The target is a DUF1540 domain-containing protein from Corynebacterium.

Target sequence: MKFATAPPKVSACAVSDCAYNINGCRAFAVSVNTAAECSTYIPRDEKVSSPKVNAQVGACQRATCVHNMDLECTAKNVSFDRSDGKAECLSFSQR

Starting minibinder: DPPFEVEQKEIKKGGETIYRLKITVPNATEKKFKKLEKRLKRFLKAMGKEDLMTISFKNGIITINLKKKALIGDALTHVEYVMQ

A model of the two together, with the target as the first chain:
């Protein structure tokens, strides 16, 4: 399978109730919203039949992050943890 | 392994780069394609960026053209979710 490179990988996700989290994020990519939270997160007991991949970071709407360049993340890698019922991006750094 | 095959190309035209995905999904139907189309358009509308994607379905092949490289993974995640 041909797959584009360059987006950073999701190195860790501690949000264990996410349907994509099967010992790590198994989505092809995750999106990040304006509050620096994973918007791909699905709080569900039943896991999806996702491929065994290391998810990439897709589009990010958090424009004030030092790593955000026109919807694209320039961080080396990205991780997520639960905060207030949401999946918070731990790599967010305000400029 | 994902439940589909993906061929990816970069197309450079007029100073723009288009990221084209040709996705072959066993047992894809027009009904599932319409669900995928609606889901992807809603995703891009929420970002205010609907003009970054075109999508079509012909002969069992889904073709997605994207104007941002970061959207490739997002698109594939939606395809996987709908086509399971």
């Amino acid at each position: 399978m041909k797959f584009a490179t360059a987006p950073p990988k999701v190195s860790a996700c501690a949000v264990s109730d996410c349907a994509y989290n099967i010992n790590g994020c198994r989505a092809f990519a995750v999106s990040v919203n304006t509050a620096a939270e994973c918007s791909t997160y699905i709080p569900r007991d039943e896991k999806v039949s996702s491929p065994k991949v290391n998810a990439q970071v897709g589009a990010c709407q958090r424009a004030t992050c030092v790593h955000n360049m026109d919807l694209e993340c320039t961080a080396k890698n990205v991780s997520f943890d639960r905060s207030d019922g949401k999946a918070e991006c731990l790599s967010f750094s305000q400029r | 392994d994902p439940p589909f095959e993906v061929e990816q190309k970069e197309i450079k035209k007029g100073g723009e780069t288009i990221y084209r995905l040709k996705i072959t999904v066993p047992n894809a139907t027009e009904k599932k394609f319409k669900k995928l189309e609606k889901r992807l358009k809603r995703f891009l509308k929420a970002m205010g960026k609907e003009d970054l994607m075109t999508i079509s379905f012909k002969n069992g092949i889904i073709t997605i053209n994207l104007k941002k490289k970061a959207l490739i993974g997002d698109a594939l995640t939606h395809v996987e979710y709908v086509m399971q």

The structures and binding effects described here may be plausible, but all are computed predictions rather than measurements.

## Candidate 1: A70G

Is there any predicted binding benefit from A70G?

Result: None. It is a large liability in the model. Binder A70, early in the second helix, rests against target G58 and E72 and makes a backbone hydrogen bond to E72. Glycine only grazes this patch, and both that bond and the neighbouring one from binder K69 disappear. The methyl group and helical preference of alanine probably hold this turn in place.

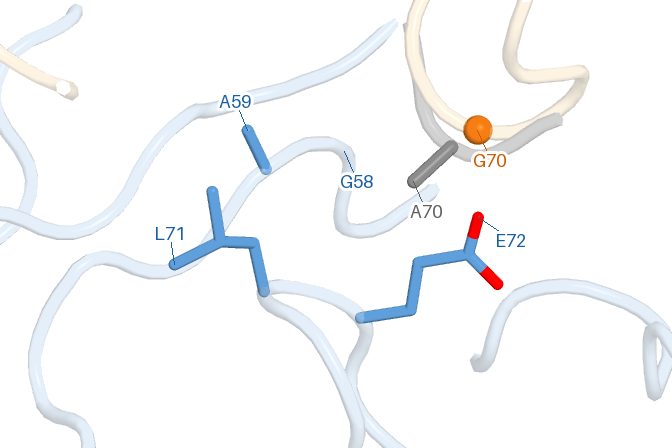
A70G near target G58, A59 and E72, with the old side chain in gray, the new in orange and target residues in blue. Throughout, dashed lines are the polar contacts of just the one model drawn; the text follows the consensus of the predictions, so the two can differ.

## Candidate 2: T77D

Does T77D sacrifice predicted binding strength?

Result: Yes, a great deal of it. Binder T77, on the same helix, touches target Y20 and hydrogen-bonds to the backbone of target F28 and A29. With aspartate, no reliable complex emerges. Threonine can donate a hydrogen bond and a charged aspartate cannot, which may matter against exposed backbone.

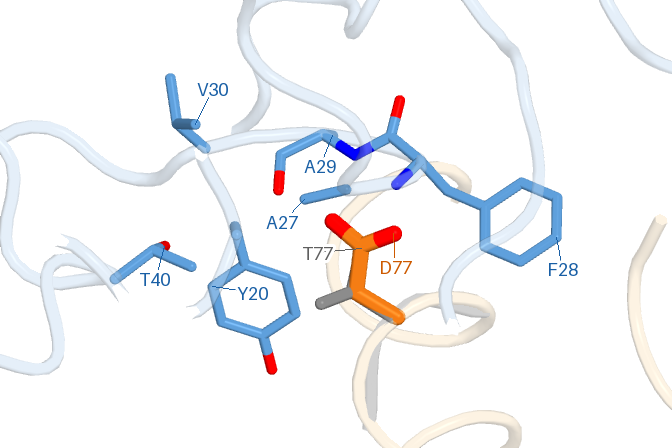
T77D laid onto the earlier pose, near target Y20, F28 and A29.

## Candidate 3: Q84A

After Q84A, is the binder expected to attach better?

Result: No, it is expected to attach less well. Q84, the binder's last residue, only brushes target S49 and S50, and alanine makes no lasting contact. Farther away, binder K69 and A70 lose their backbone bonds to target E72, and A70 comes off target G58. The local contacts do not explain that distant loss.

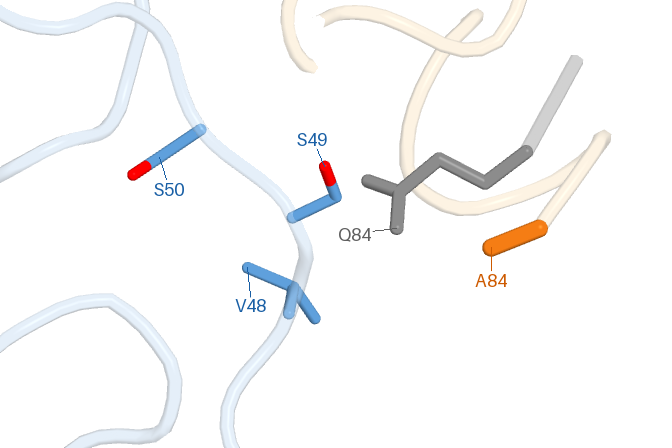
Q84A near target V48, S49 and S50.

## Candidate 4: D74L

Does D74L hurt the modelled binding?

Result: Yes, it hurts badly. From the second helix, binder D74 hydrogen-bonds to target S31 and the backbone of A59 while lying against G58. Leucine is similar in size but cannot form those bonds, and the model finds no convincing placement for the binder.

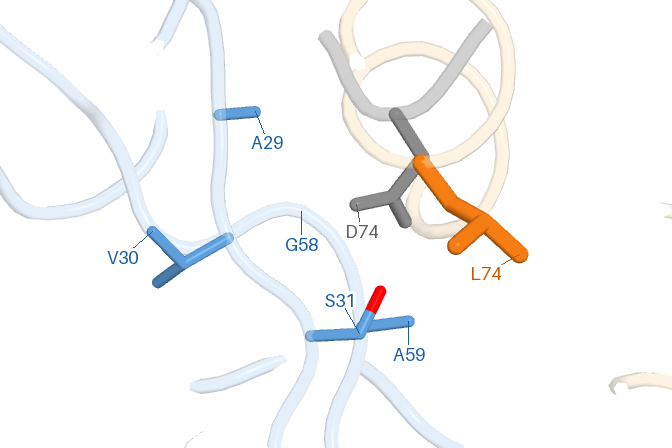
D74L near target S31, G58 and A59.

## Candidate 5: D74I

How does D74I stack up against the working design on predicted binding?

Result: Far behind it. Isoleucine also leaves the binding pose uncertain. Two differently shaped hydrocarbons give the same outcome, suggesting that the trouble lies in covering the polar groups of target S31 and A59 without offering them a partner.

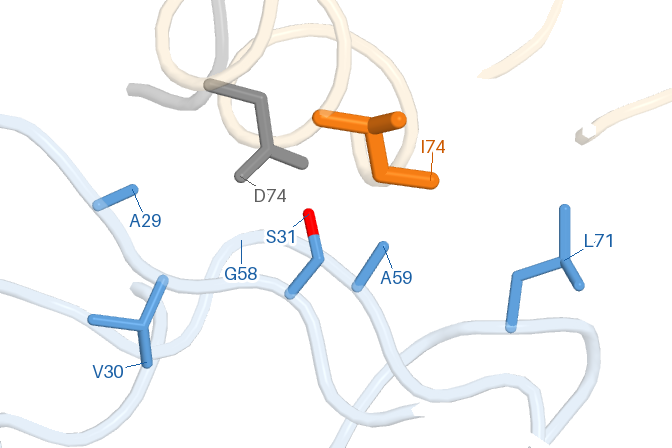
D74I near target V30, S31, G58 and A59.

## Candidate 6: D74S

Does D74S give better predicted affinity than the working design has?

Result: No, about equal affinity is predicted. Serine keeps the contact with target G58 and replaces aspartate's hydrogen bonds with one to the backbone of target V30. A small polar group may therefore suffice without a charge, although the binder adopts a different pose, so this is no simple swap. The working design keeps D74.

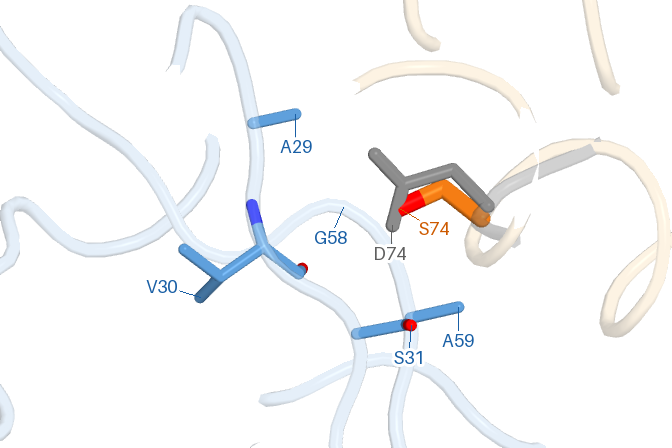
D74S near target V30, S31, G58 and A59, with the old binder laid onto the new pose.

## Candidate 7: Y81D

Does the model see any binding benefit from Y81D?

Result: None. It predicts a severe penalty. Binder Y81, late in the second helix, leans on target I42. Aspartate replaces a broad ring with a short, charged group, a likely mismatch for that hydrophobic neighbour, and no dependable pose remains.

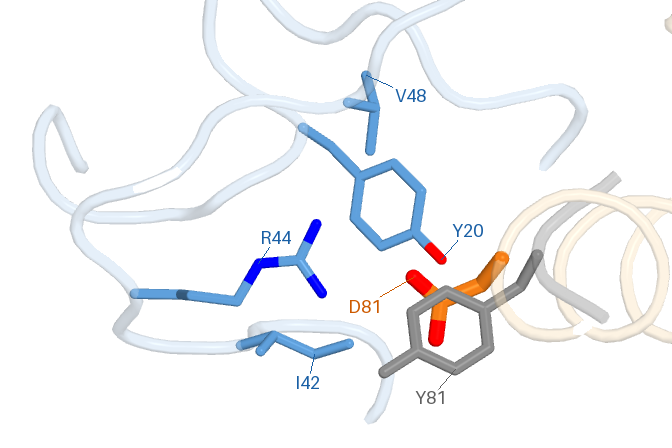
Y81D near target Y20, I42 and R44.

## Candidate 8: G73R

Does G73R sacrifice computed binding strength?

Result: Yes, the computed loss is large. Binder G73 lies where the second helix passes target F28 and A29, touching them only lightly. With arginine, the model cannot settle on a complex. Glycine's slight contact may reflect its lack of a side chain, with little room to add one.

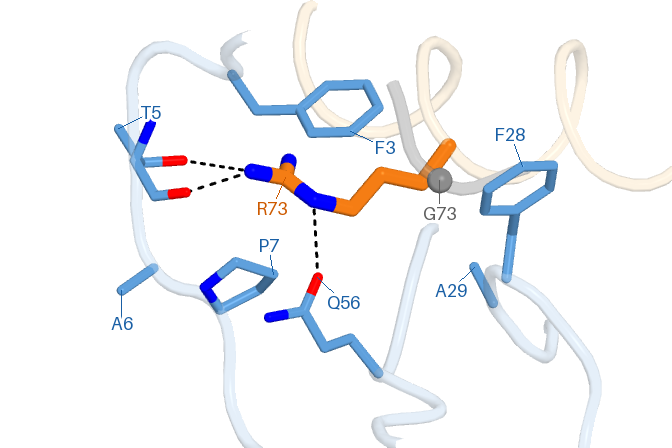
G73R near target P7, F28 and A29.

## Candidate 9: K69I

Is the binder predicted to attach better after K69I?

Result: Yes, it attaches better in the model. Binder position 69, at the start of the second helix, keeps its backbone hydrogen bond to target E72, and neighbouring binder K68 now also presses against E72. Isoleucine gains no contact of its own, so it may act by steadying the local backbone. K69I joins the working design.

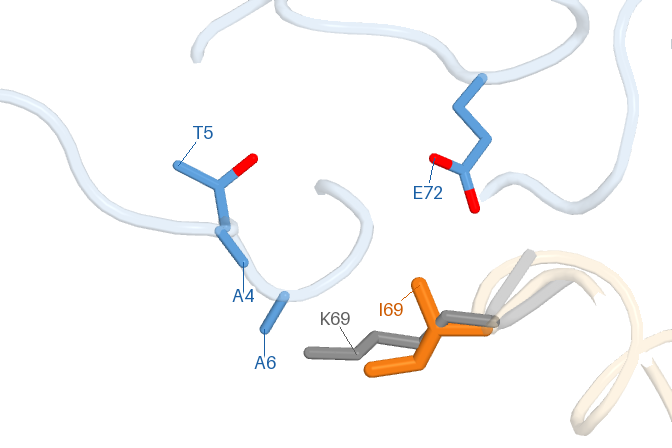
K69I near target A4, T5, A6 and E72.

## Candidate 10: D74L

With I69 in place, does D74L hurt predicted binding?

Result: Yes, severely. Leucine again removes the group that bonds to target S31 and A59, and again no trustworthy pose appears. The gain at binder position 69 does not seem to relax the need for polarity here.

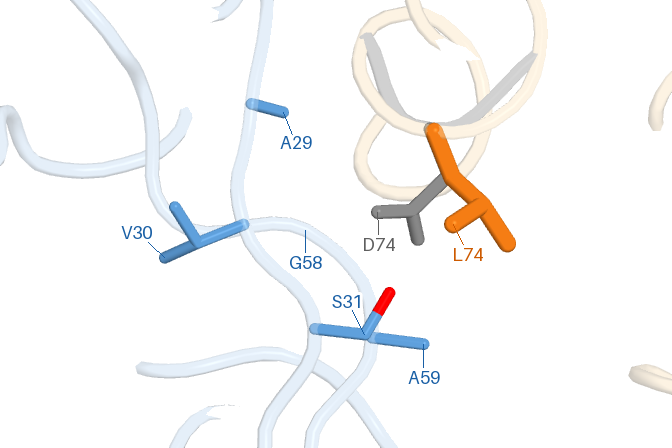
D74L laid onto the earlier pose, near target S31, G58 and A59.

## Candidate 11: Y81K

Where does Y81K stand against the working design in modelled binding?

Result: Far behind it. Lysine gives up the ring that lay against target I42, and the complex becomes uncertain. Both charges have now fared poorly at binder position 81, which points to the loss of tyrosine, or to charge in general, more than to either sign.

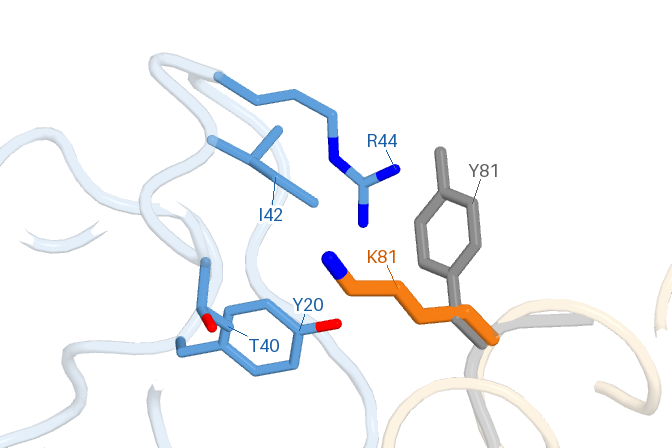
Y81K laid onto the earlier pose, near target Y20, I42 and R44.

## Candidate 12: L52V

Is affinity expected to be better with L52V than in the working design?

Result: No, poorer affinity is expected. L52, in a binder loop, just reaches target L71, while the shorter valine has no consistent target contact. Binder K68 also slips off target E72. A new salt bridge between binder E80 and target K52 apparently does not make up for these losses.

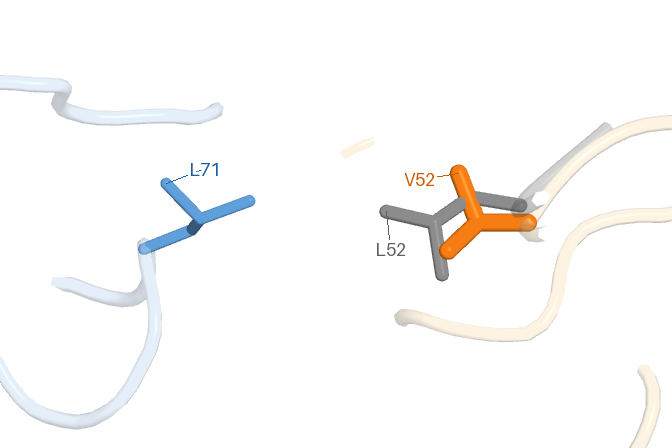
L52V near target L71.

## Candidate 13: T77F

Is any binding benefit predicted from T77F?

Result: None. It is a major liability in the model, which yields no credible pose. A ring might look like a good match for target Y20 and F28, but it removes the hydroxyl that bonds to the backbone of F28 and A29. It may also be too bulky.

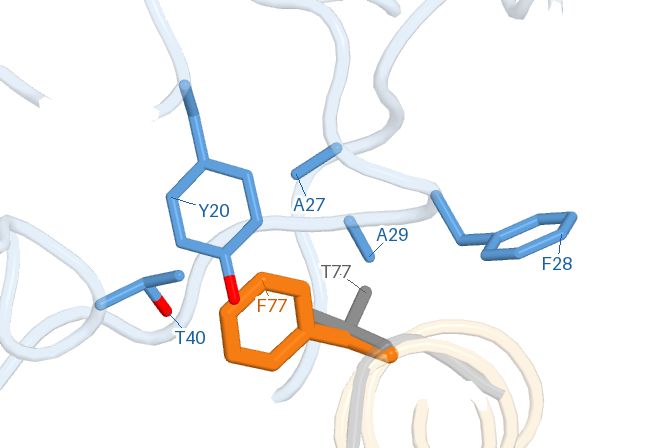
T77F laid onto the earlier pose, near target Y20, F28 and A29.

## Candidate 14: E80F

Does E80F sacrifice modelled binding strength?

Result: Yes, modelled strength drops sharply. Binder E80, late in the second helix, lies against target F28 and S50. Phenylalanine keeps F28 and trades S50 for P51, but binder A70 loses its backbone bond to target E72. The ring may nudge the helix enough to disturb its other end.

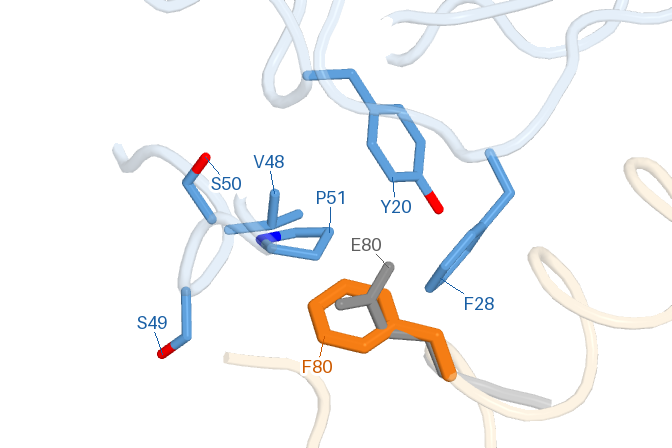
E80F near target F28, S50 and P51.

## Candidate 15: T77N

After T77N, does the model have the binder attaching better?

Result: Yes, better attachment is predicted. Asparagine preserves the hydrogen bonds to the backbone of target F28 and A29, and rests on F28 instead of Y20. Like threonine, and unlike aspartate or phenylalanine, it is a neutral hydrogen-bond donor, which is probably what this site needs.

Elsewhere, binder D1 gains a backbone hydrogen bond to target S50, binder I69 meets target P7, and binder E80 forms a salt bridge with target K52. Binder Y81 leaves target I42, so that contact alone may not explain tyrosine's value. T77N is carried forward alongside K69I.

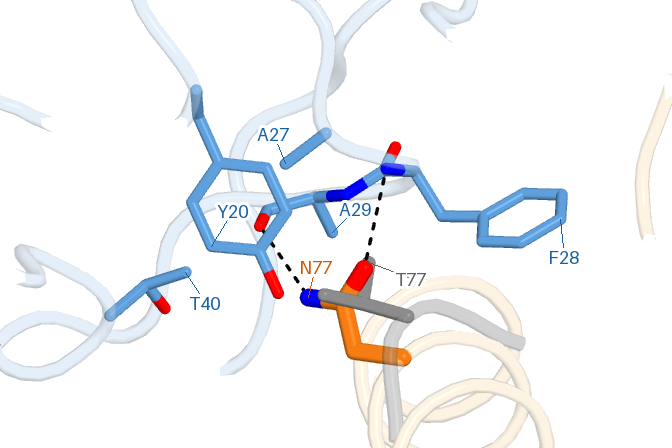
T77N near target Y20, F28 and A29.

## Candidate 16: L52Y

Does L52Y hurt the computed binding?

Result: No, computed binding is essentially unchanged. Where leucine only skimmed target L71, tyrosine packs against both L71 and D70 and hydrogen-bonds to D70. Binder K12 also meets target F3, and binder K68 packs against target D70. It is unclear why these additions bring no gain, and the working design keeps L52.

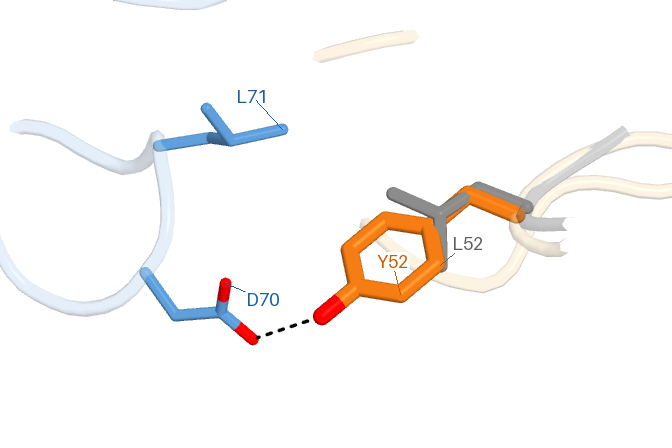
L52Y near target D70 and L71.

## Candidate 17: E80N

How does E80N compare with the working design on predicted binding?

Result: It falls far behind. Asparagine still touches target F28 and adds a hydrogen bond to the backbone of target S49, but gives up the salt bridge to target K52. Binder Q84 also bonds to S49 and binder Y81 returns to target I42, while binder D1 loses its bond to target S50. Glutamate's reach and charge probably both matter, since phenylalanine fared badly even in a design without the salt bridge.

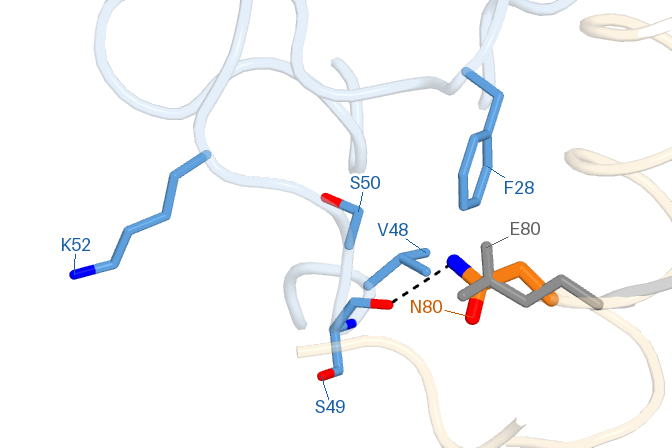
E80N near target F28, S49 and K52.

## Candidate 18: A70G

With I69 and N77 present, does A70G improve predicted affinity?

Result: No, predicted affinity is much poorer. Alanine still sits against target G58 and E72 and bonds to E72 through its backbone, whereas glycine now gives no reliable pose at all. The improved surroundings do not appear to replace that small anchor.

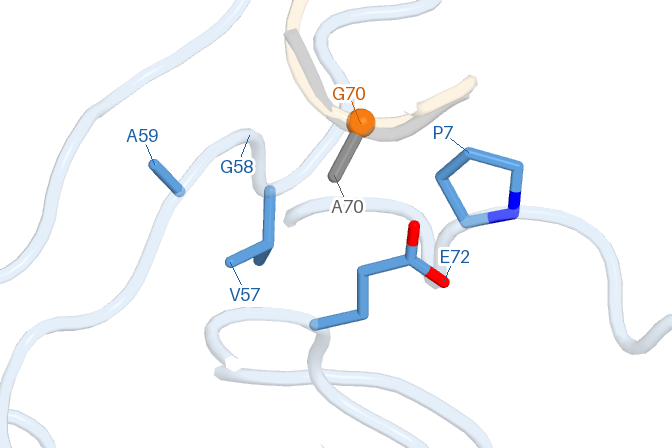
A70G near target P7, G58 and E72.

## Candidate 19: G73M

Does G73M bring any predicted binding benefit?

Result: None. The predicted cost is large, and the binder's placement becomes uncertain. Methionine is flexible and uncharged, yet fares as arginine did beside target F28 and A29. Crowding is the simplest inference that covers both.

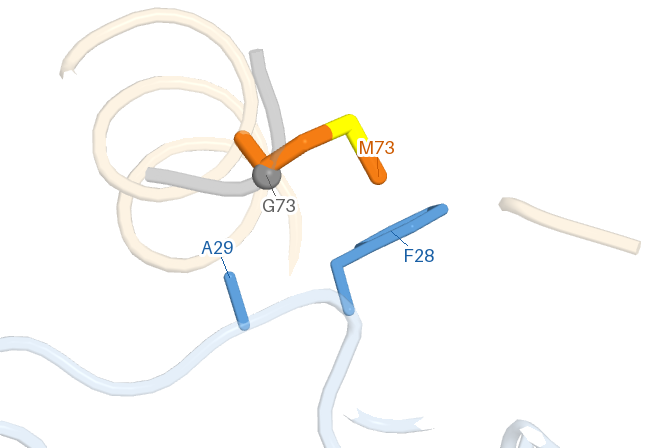
G73M near target F28 and A29.

## What this target wants

The best design overall is K69I+T77N. It has a confidently modelled interface and is predicted to bind far better than the starting design.

Final minibinder: DPPFEVEQKEIKKGGETIYRLKITVPNATEKKFKKLEKRLKRFLKAMGKEDLMTISFKNGIITINLKKIALIGDALNHVEYVMQ

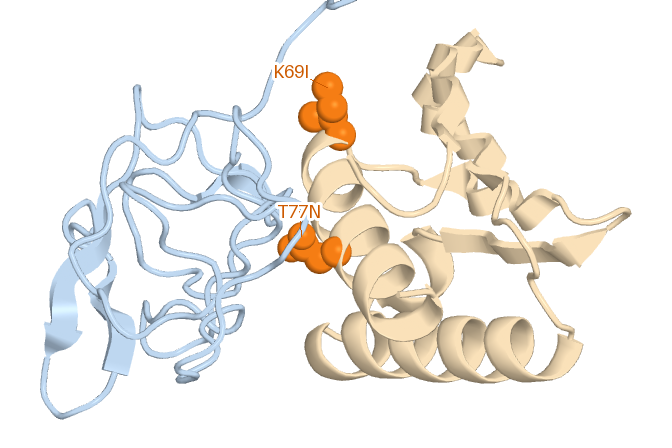
The whole final complex, with the target pale blue, the binder pale orange and the side chains that differ from the start as orange spheres.

The predictions favor a binder whose second helix lies close against the target's loops. At the start of that helix, they favor I69 and A70, both making backbone hydrogen bonds to target E72. Just before it, binder K68 pairs with target D70.

The middle of the helix appears to need clearance and compact polar groups: glycine at 73, aspartate at 74 facing target S31 and A59, and a neutral donor at 77 for the backbone of target F28 and A29. Serine is tolerated at 74 in another pose, and asparagine does best at 77. Farther along, the predictions favor glutamate at 80, within reach of target K52, and keeping Y81 and Q84.

Around these polar contacts, binder F4, L76, N77 and E80 gather on target F28. From the first helix, binder F43 covers target S31 and binder M47 covers target A59, Q61 and L71, though no edit tests either position.

The predictions argue against glycine at 70, long side chains at 73, hydrophobic ones at 74, aspartate or phenylalanine at 77, phenylalanine or asparagine at 80, and charge at 81. Shortening L52 or Q84 is also disfavored, even though both only brush the target.